# Side-chain replacements in a minibinder for a Roadblock/LAMTOR2 protein

The surface covered by this binder consists of an exposed strand edge, a neighboring helix and the hydrophobic side chains between them. It belongs to the target, a Roadblock/LAMTOR2 domain-containing protein from Deinococcus.

Target sequence: MIEALMETRGVRHALLVNAQGEIVTAAGPRGPEADADLNLVAAGRAVIASLQATQGSGEWNDLLLDVDGGPVLLTPVGDQILLAAFDDVASLGRIRFAVRRLLGQI

Starting binder, 88 residues: MSEYEKELKKEAEEFLKKLLKKYGLEFEKLVIELDEEENSVVIRIYARGPDGERRVYTLQVFFPEGKPPKVSLKDILEALRKGVFLIQ

Structure prediction before any mutation:
């Protein structure tokens, strides 16, 4: 369950977003920033789709977006995207480890 | 870097200049690097705000271990042309 990510220091909130761009599950506060987060998920999907189209289906582990509204870490979960919003890009390694542990990938 | 890839980077920079200008930002440079130690591709967009403050936007894509990234500059530039860096 993605609510466990809230136990990791620096995580602000998390979203699981389906292939249609809809929030399936959320953890933490979701105030008016939800639309910005969904825009970041859509942007991340576009980046990955473009890269995969050129390379014919390359696998990817995760994607950092350190932009306005971020930083966020995007991680594939099947055809869904897990977005983890966090407070400081210097913490990226901790956030990546927490997400991979949650998803059973370590 | 091939002549084709240089033209694509030029197009991406022109796109970024227009996009950033809409939000009051001045584009400075685009840097694209392969990070073989992390097995990732790093894209940094350098800009300045109206107050002169530098801003750096970073996209970093991580790939599975055991293989170097096979991401070409063309792939990255095409993703940028699709409006990946939406600035609020």
């Amino acid at each position: 369950m993605i609510e466990a990510l809230m136990e990791t220091r620096g995580v602000r909130h998390a979203l699981l977003v389906n292939a249609q761009g809809e929030i399936v599950t959320a953890a933490g506060p979701r105030g008016p920033e939800a639309d910005a987060d969904l825009n970041l998920v859509a942007a991340g999907r576009a980046v990955i789709a473009s890269l995969q189209a050129t390379q014919g289906s390359g696998e990817w582990n995760d994607l950092l977006l350190d932009v306005d509204g971020g930083p966020v870490l995007l991680t594939p979960v099947g055809d869904q995207i897990l977005l983890a919003a966090f407070d400081d890009v210097a913490s990226l390694g901790r956030i990546r480890f927490a997400v991979r542990r949650l998803l059973g990938q370590i | 870097m091939s002549e084709y890839e240089k033209e694509l980077k030029k197009e991406a920079e022109e796109f970024l200049k227009k996009l950033l200008k809409k939000y009051g930002l001045e584009f400075e440079k685009l840097v694209i690097e392969l990070d073989e130690e992390e097995n990732s591709v790093v894209i940094r967009i350098y800009a300045r705000g109206p107050d002169g403050e530098r801003r750096v936007y970073t996209l970093q894509v991580f790939f599975p271990e055991g293989k170097p990234p096979k991401v070409s500059l063309k792939d990255i530039l095409e993703a940028l042309r699709k409006g990946v860096f939406l600035i609020q």

All structures and binding outcomes here were computed rather than measured.

In the starting model, the binder's third strand paired with the target's edge: binder T58, Q60 and F62 made backbone hydrogen bonds to target D66, L64, D62 and N61. The binder's second helix lay against target V47, L51 and T54. Each trial modified the working design, the best one so far, and was compared with it.

## Trial 1: T58S, I76S and A79Q

With T58S, I76S and A79Q, the design was predicted to bind far more weakly and was set aside. Binder S58 kept the backbone bond to target D66. On the binder's helix, S76 lost a marginal contact with target L51, while Q79 lay against target V47 and L51 but lacked alanine's backbone bond to target S50. Polar side chains may have suited this greasy patch poorly, though no replacement was tested alone.

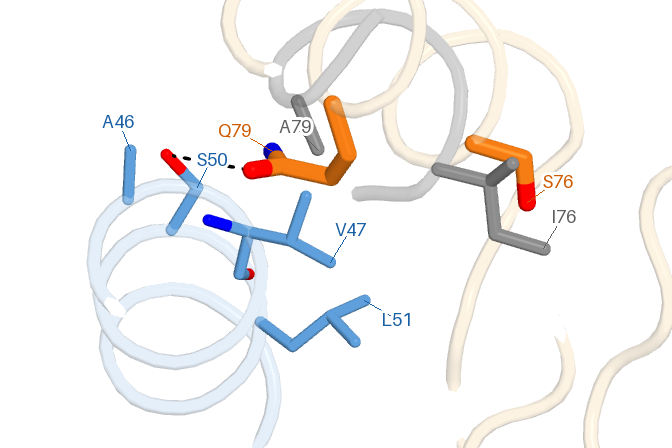
A79Q and I76S near target V47, S50 and L51, with old side chains in gray, new ones in orange and target residues in blue. Dashes in these pictures mark polar contacts in a single prediction; the text follows the consensus of the predictions, so the two can differ.

## Trial 2: G49K, L59I and E78D

G49K, L59I and E78D gave a variant predicted to bind more tightly, and it became the working design. Binder I59 rested on target L65, as leucine had, while binder K49 and D78 made no lasting target contact. Elsewhere, binder E38 gained a salt bridge to target R96, and binder I76 settled against target L51. Isoleucine favors strands and may have steadied the paired edge, but the credit belongs to the three replacements together.

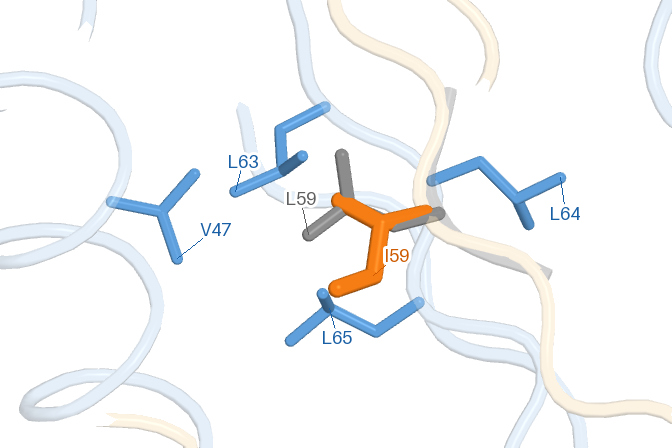
L59I beside target V47, L63, L64 and L65.

## Trial 3: F63R

The F63R variant was predicted to bind more weakly and was dropped. At the end of the binder's third strand, phenylalanine had leaned on target W60 and made a backbone hydrogen bond to target N61. Arginine exchanged both for a hydrogen bond to target Q55, apparently a poor trade.

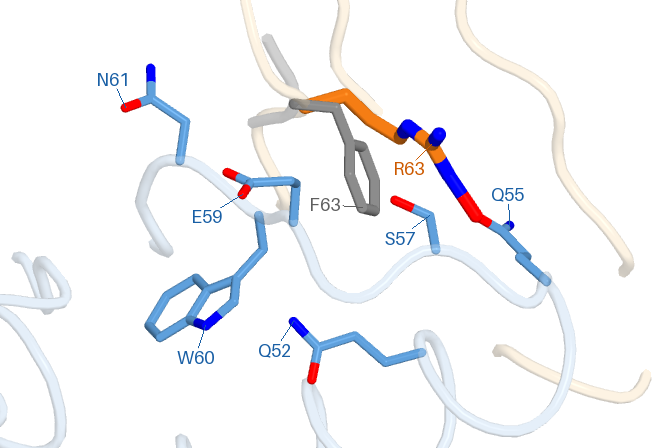
F63R among target Q55, W60 and N61.

## Trial 4: V56R

V56R left predicted binding about the same and was not kept. At this third-strand position, both side chains only grazed target D66, and arginine formed no salt bridge with it.

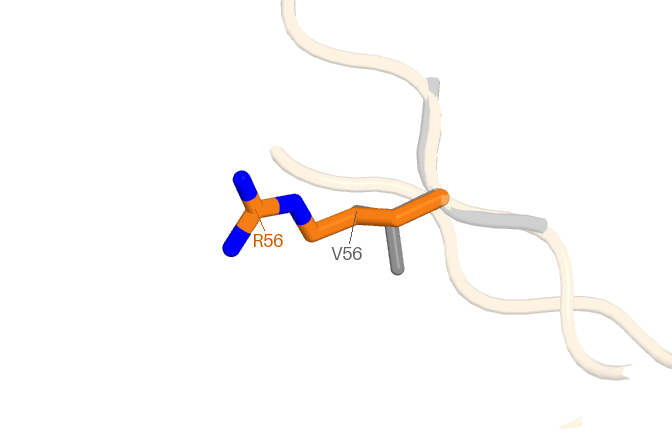
V56R, with no target residue near enough to be drawn.

## Trial 5: R55A

After R55A, the binder was predicted to bind about as tightly as before, so arginine stayed. Alanine removed a salt bridge from the third strand to target D68. That pair may have contributed little, as is common when water competes for the charges.

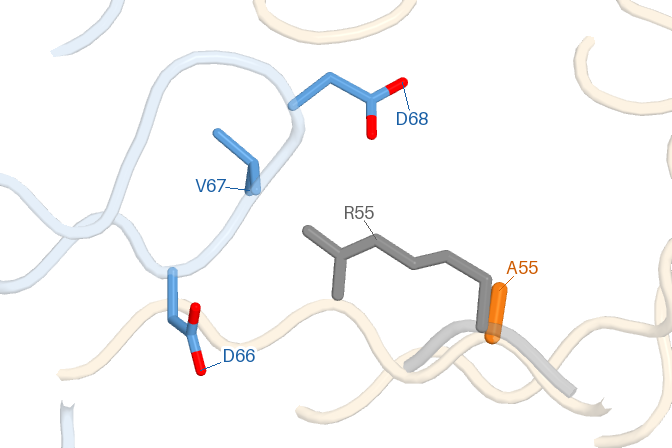
R55A opposite target D66, V67 and D68.

## Trial 6: F62L, D75E and F85Y

A design combining F62L, D75E and F85Y was predicted to bind much more weakly and was discarded. Binder L62 preserved the strand pairing but no longer reached target L92. On the binder's helix, E75 shifted from target S50 and L51 toward Q55, and Y85 lost phenylalanine's contacts with target A43, V47 and V67. The salt bridge to target R96 and binder F63's backbone bond to target N61 also disappeared. These losses may have added up.

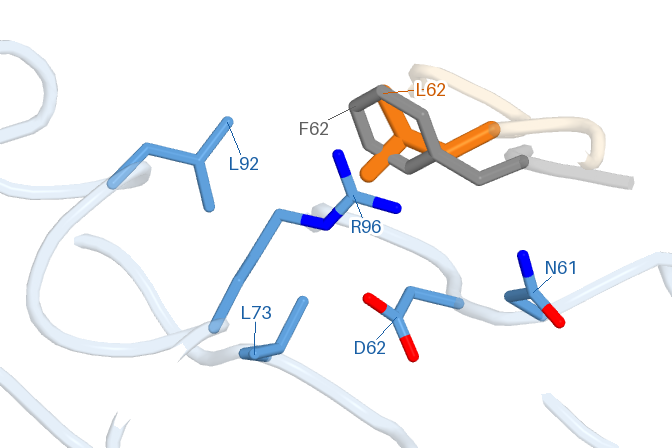
F62L near target D62, L92 and R96.

## Trial 7: D75E, I76L and A79L

Predicted binding hardly moved with D75E, I76L and A79L, and none was retained. The new helix leucines touched the same target residues as their predecessors, L51 and V47, keeping that patch hydrophobic. Binder E75 lay against target T54 without aspartate's hydrogen bond. Glutamate was therefore tolerable here, at least in this company.

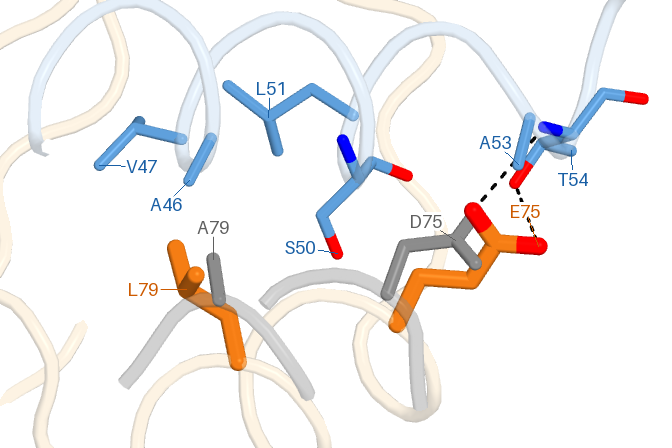
D75E and A79L along target V47, S50, L51 and T54.

## Trial 8: D75S, D78P and F85Y

The helix replacements D75S, D78P and F85Y yielded a design predicted to bind about equally well, and the working design stood. Binder S75 traded its earlier contacts for a backbone hydrogen bond to target S50, which binder P78 just brushed. Binder Y85 again lacked steady target contact. Since D75E and F85Y had now each been tolerated, the loss in trial 6 may have come from F62L or from the combination.

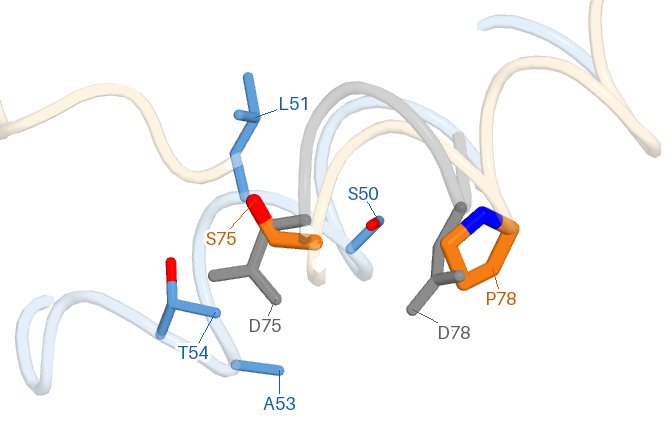
D75S and D78P facing target S50, L51 and T54.

## Trial 9: T58V, F63N and I87D

Carrying T58V, F63N and I87D, the binder was predicted to bind far more weakly, and all three were abandoned. Binder V58 kept its backbone bond to target D66 and added packing there. Binder N63 lost both the contact with target W60 and the bond to target N61, echoing trial 3. In a binder loop, D87 put a negative charge where isoleucine had skimmed target D68, possibly causing repulsion. The individual effects could not be separated.

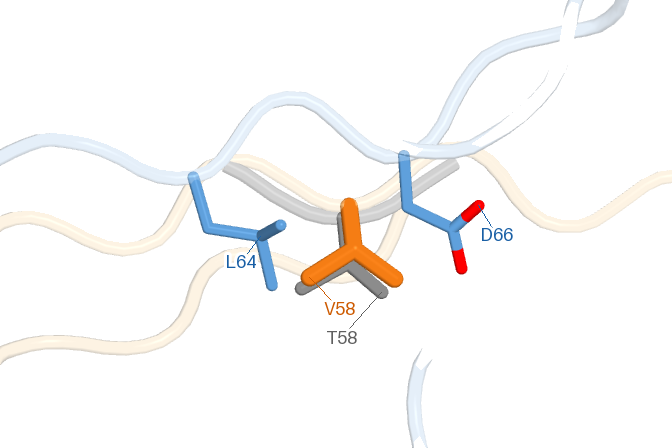
T58V next to target L64 and D66.

## Trial 10: R55E

Reversing a charge with R55E made little difference to predicted binding and was not adopted. The salt bridge to target D68 vanished, as it had with alanine, strengthening the inference that it was dispensable.

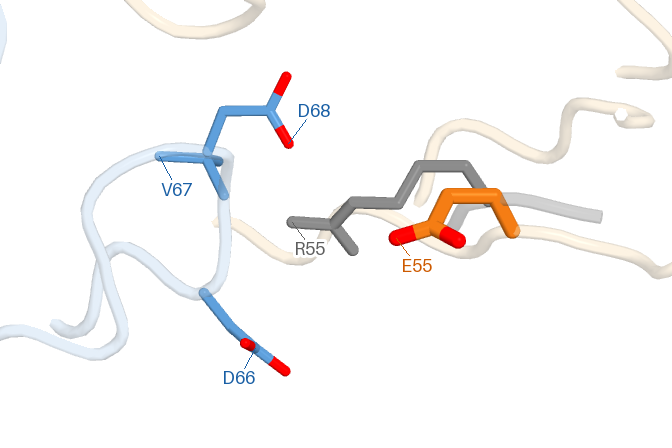
R55E across from target D66, V67 and D68.

## Trial 11: A79L

With A79L alone, the design was predicted to bind about as tightly, and alanine remained. Either side chain rested on target V47, so this helix position appeared to accept extra hydrophobic bulk without rewarding it.

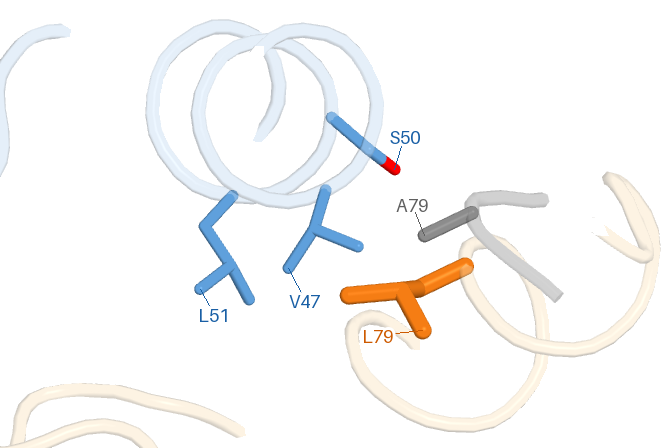
A79L beside target V47, S50 and L51.

## Trial 12: F63T

F63T produced no clear change in predicted binding and was not carried forward. Threonine gave up the packing against target W60 but kept the backbone bond to target N61, which arginine and asparagine had both lost. The backbone's placement may thus have mattered more than the aromatic ring.

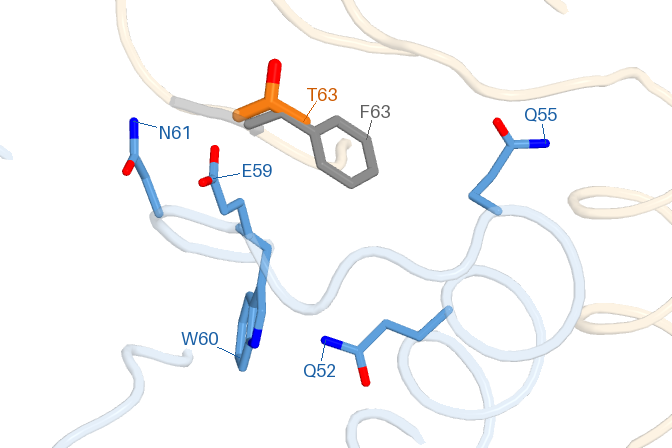
F63T near target E59, W60 and N61.

## Trial 13: F85I

The F85I variant was predicted to bind much like the working design, which stayed in place. The ring had reached from the binder's helix to target A43, V47 and V67, whereas isoleucine only grazed A43. Neighboring binder L86 gained contact with target A43, perhaps compensating.

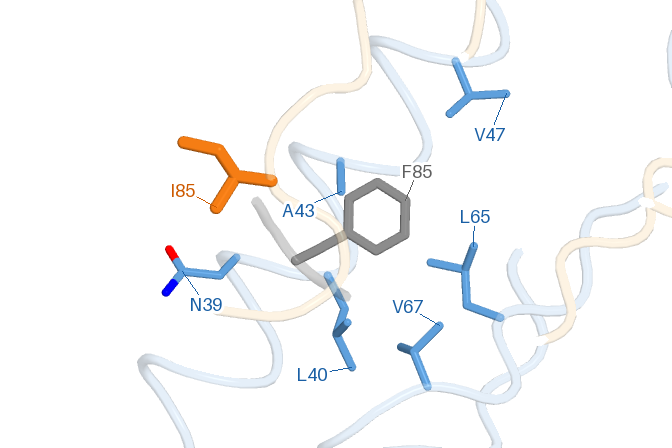
F85I among target A43, V47, L65 and V67.

## Trial 14: V61A

With V61A, the binder was predicted to bind more tightly, and the replacement joined the working design. Valine had pressed from the third strand against target I48, L51 and L63, which alanine touched only lightly. Meanwhile, binder K82 gained a hydrogen bond to target S50. Reduced packing does not itself explain the gain, but a smaller side chain may have let the strand and helix sit more comfortably on the target.

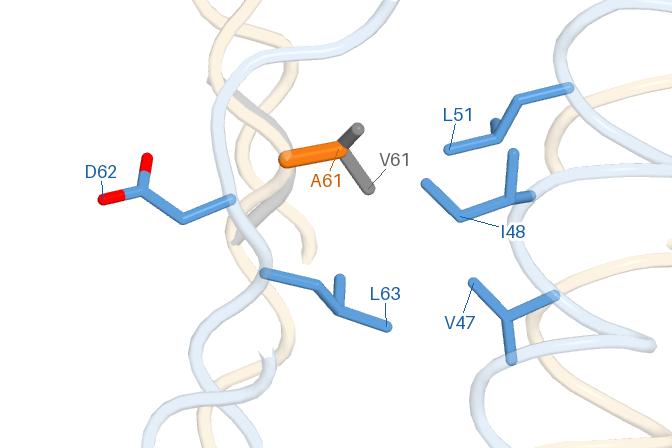
V61A facing target I48, L51 and L63.

## Trial 15: V41I, F63L and K67E

Together, V41I, F63L and K67E gave a design predicted to bind more weakly, so none was kept. Binder I41, on the second strand, still only brushed target L51, and binder loop position 67 had no steady target contact either way. Binder L63 retained target W60 and the bond to N61 but lost contact with target Q52. That loss or the charge reversal may have mattered, but the contacts do not settle it.

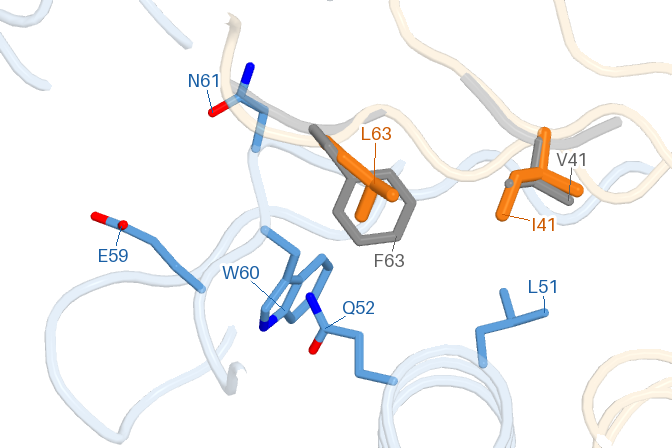
F63L and V41I near target L51, Q52 and W60.

## Trial 16: F62K

F62K left the design predicted to bind about as tightly, and phenylalanine stayed. Lysine kept the backbone bonds to target N61 and D62, but lost the ring's packing and brought a positive charge near target R96, whose salt bridge to binder E38 disappeared. The contacts do not explain why this cost so little, and the result cautions against blaming trial 6 simply on loss of the ring.

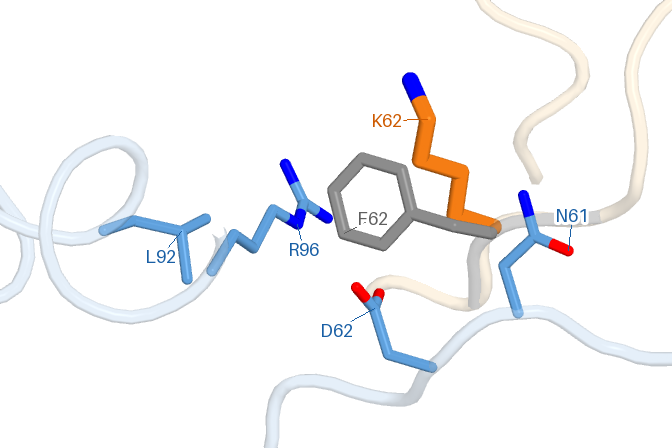
F62K beside target N61, D62, L92 and R96.

## The final design: G49K, L59I, V61A and E78D

The best design overall came from trial 14. It carried G49K, L59I, V61A and E78D and was predicted to bind more tightly than the starting binder.

Final sequence: MSEYEKELKKEAEEFLKKLLKKYGLEFEKLVIELDEEENSVVIRIYARKPDGERRVYTIQAFFPEGKPPKVSLKDILDALRKGVFLIQ

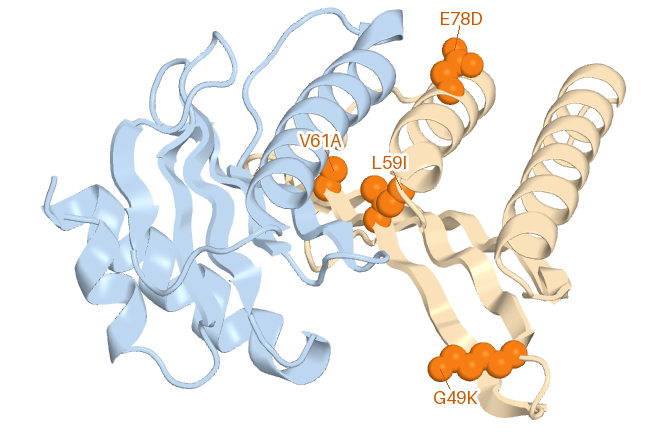
The final complex, with the target in pale blue, the binder in pale orange and the side chains that differ from the start as orange spheres.

## What this target wants from a binder

The predictions favored a strand paired with the target's N61 to D66 edge through the backbones of binder positions 58, 60 and 62. Along that strand, they preferred alanine to valine at 61, the only gain traced to a single replacement. Hydrophobic isoleucine at 59, against target L65, belonged to the other improvement. At 63, phenylalanine and threonine both served and both kept the backbone bond to target N61, although that bond alone did not guarantee a good outcome.

On the binder's helix, the predictions favored keeping nonpolar side chains at 76 and 79, facing target L51 and V47. Binder positions 55, 56, 75 and 85 accepted varied side chains, and 62 accepted lysine.

The clearest replacement to avoid was arginine at binder position 63. Asparagine or leucine there, polar residues at 76 and 79, replacements of T58, leucine at 62 and aspartate at 87 also deserve caution, though each appeared only in combinations predicted to bind more weakly.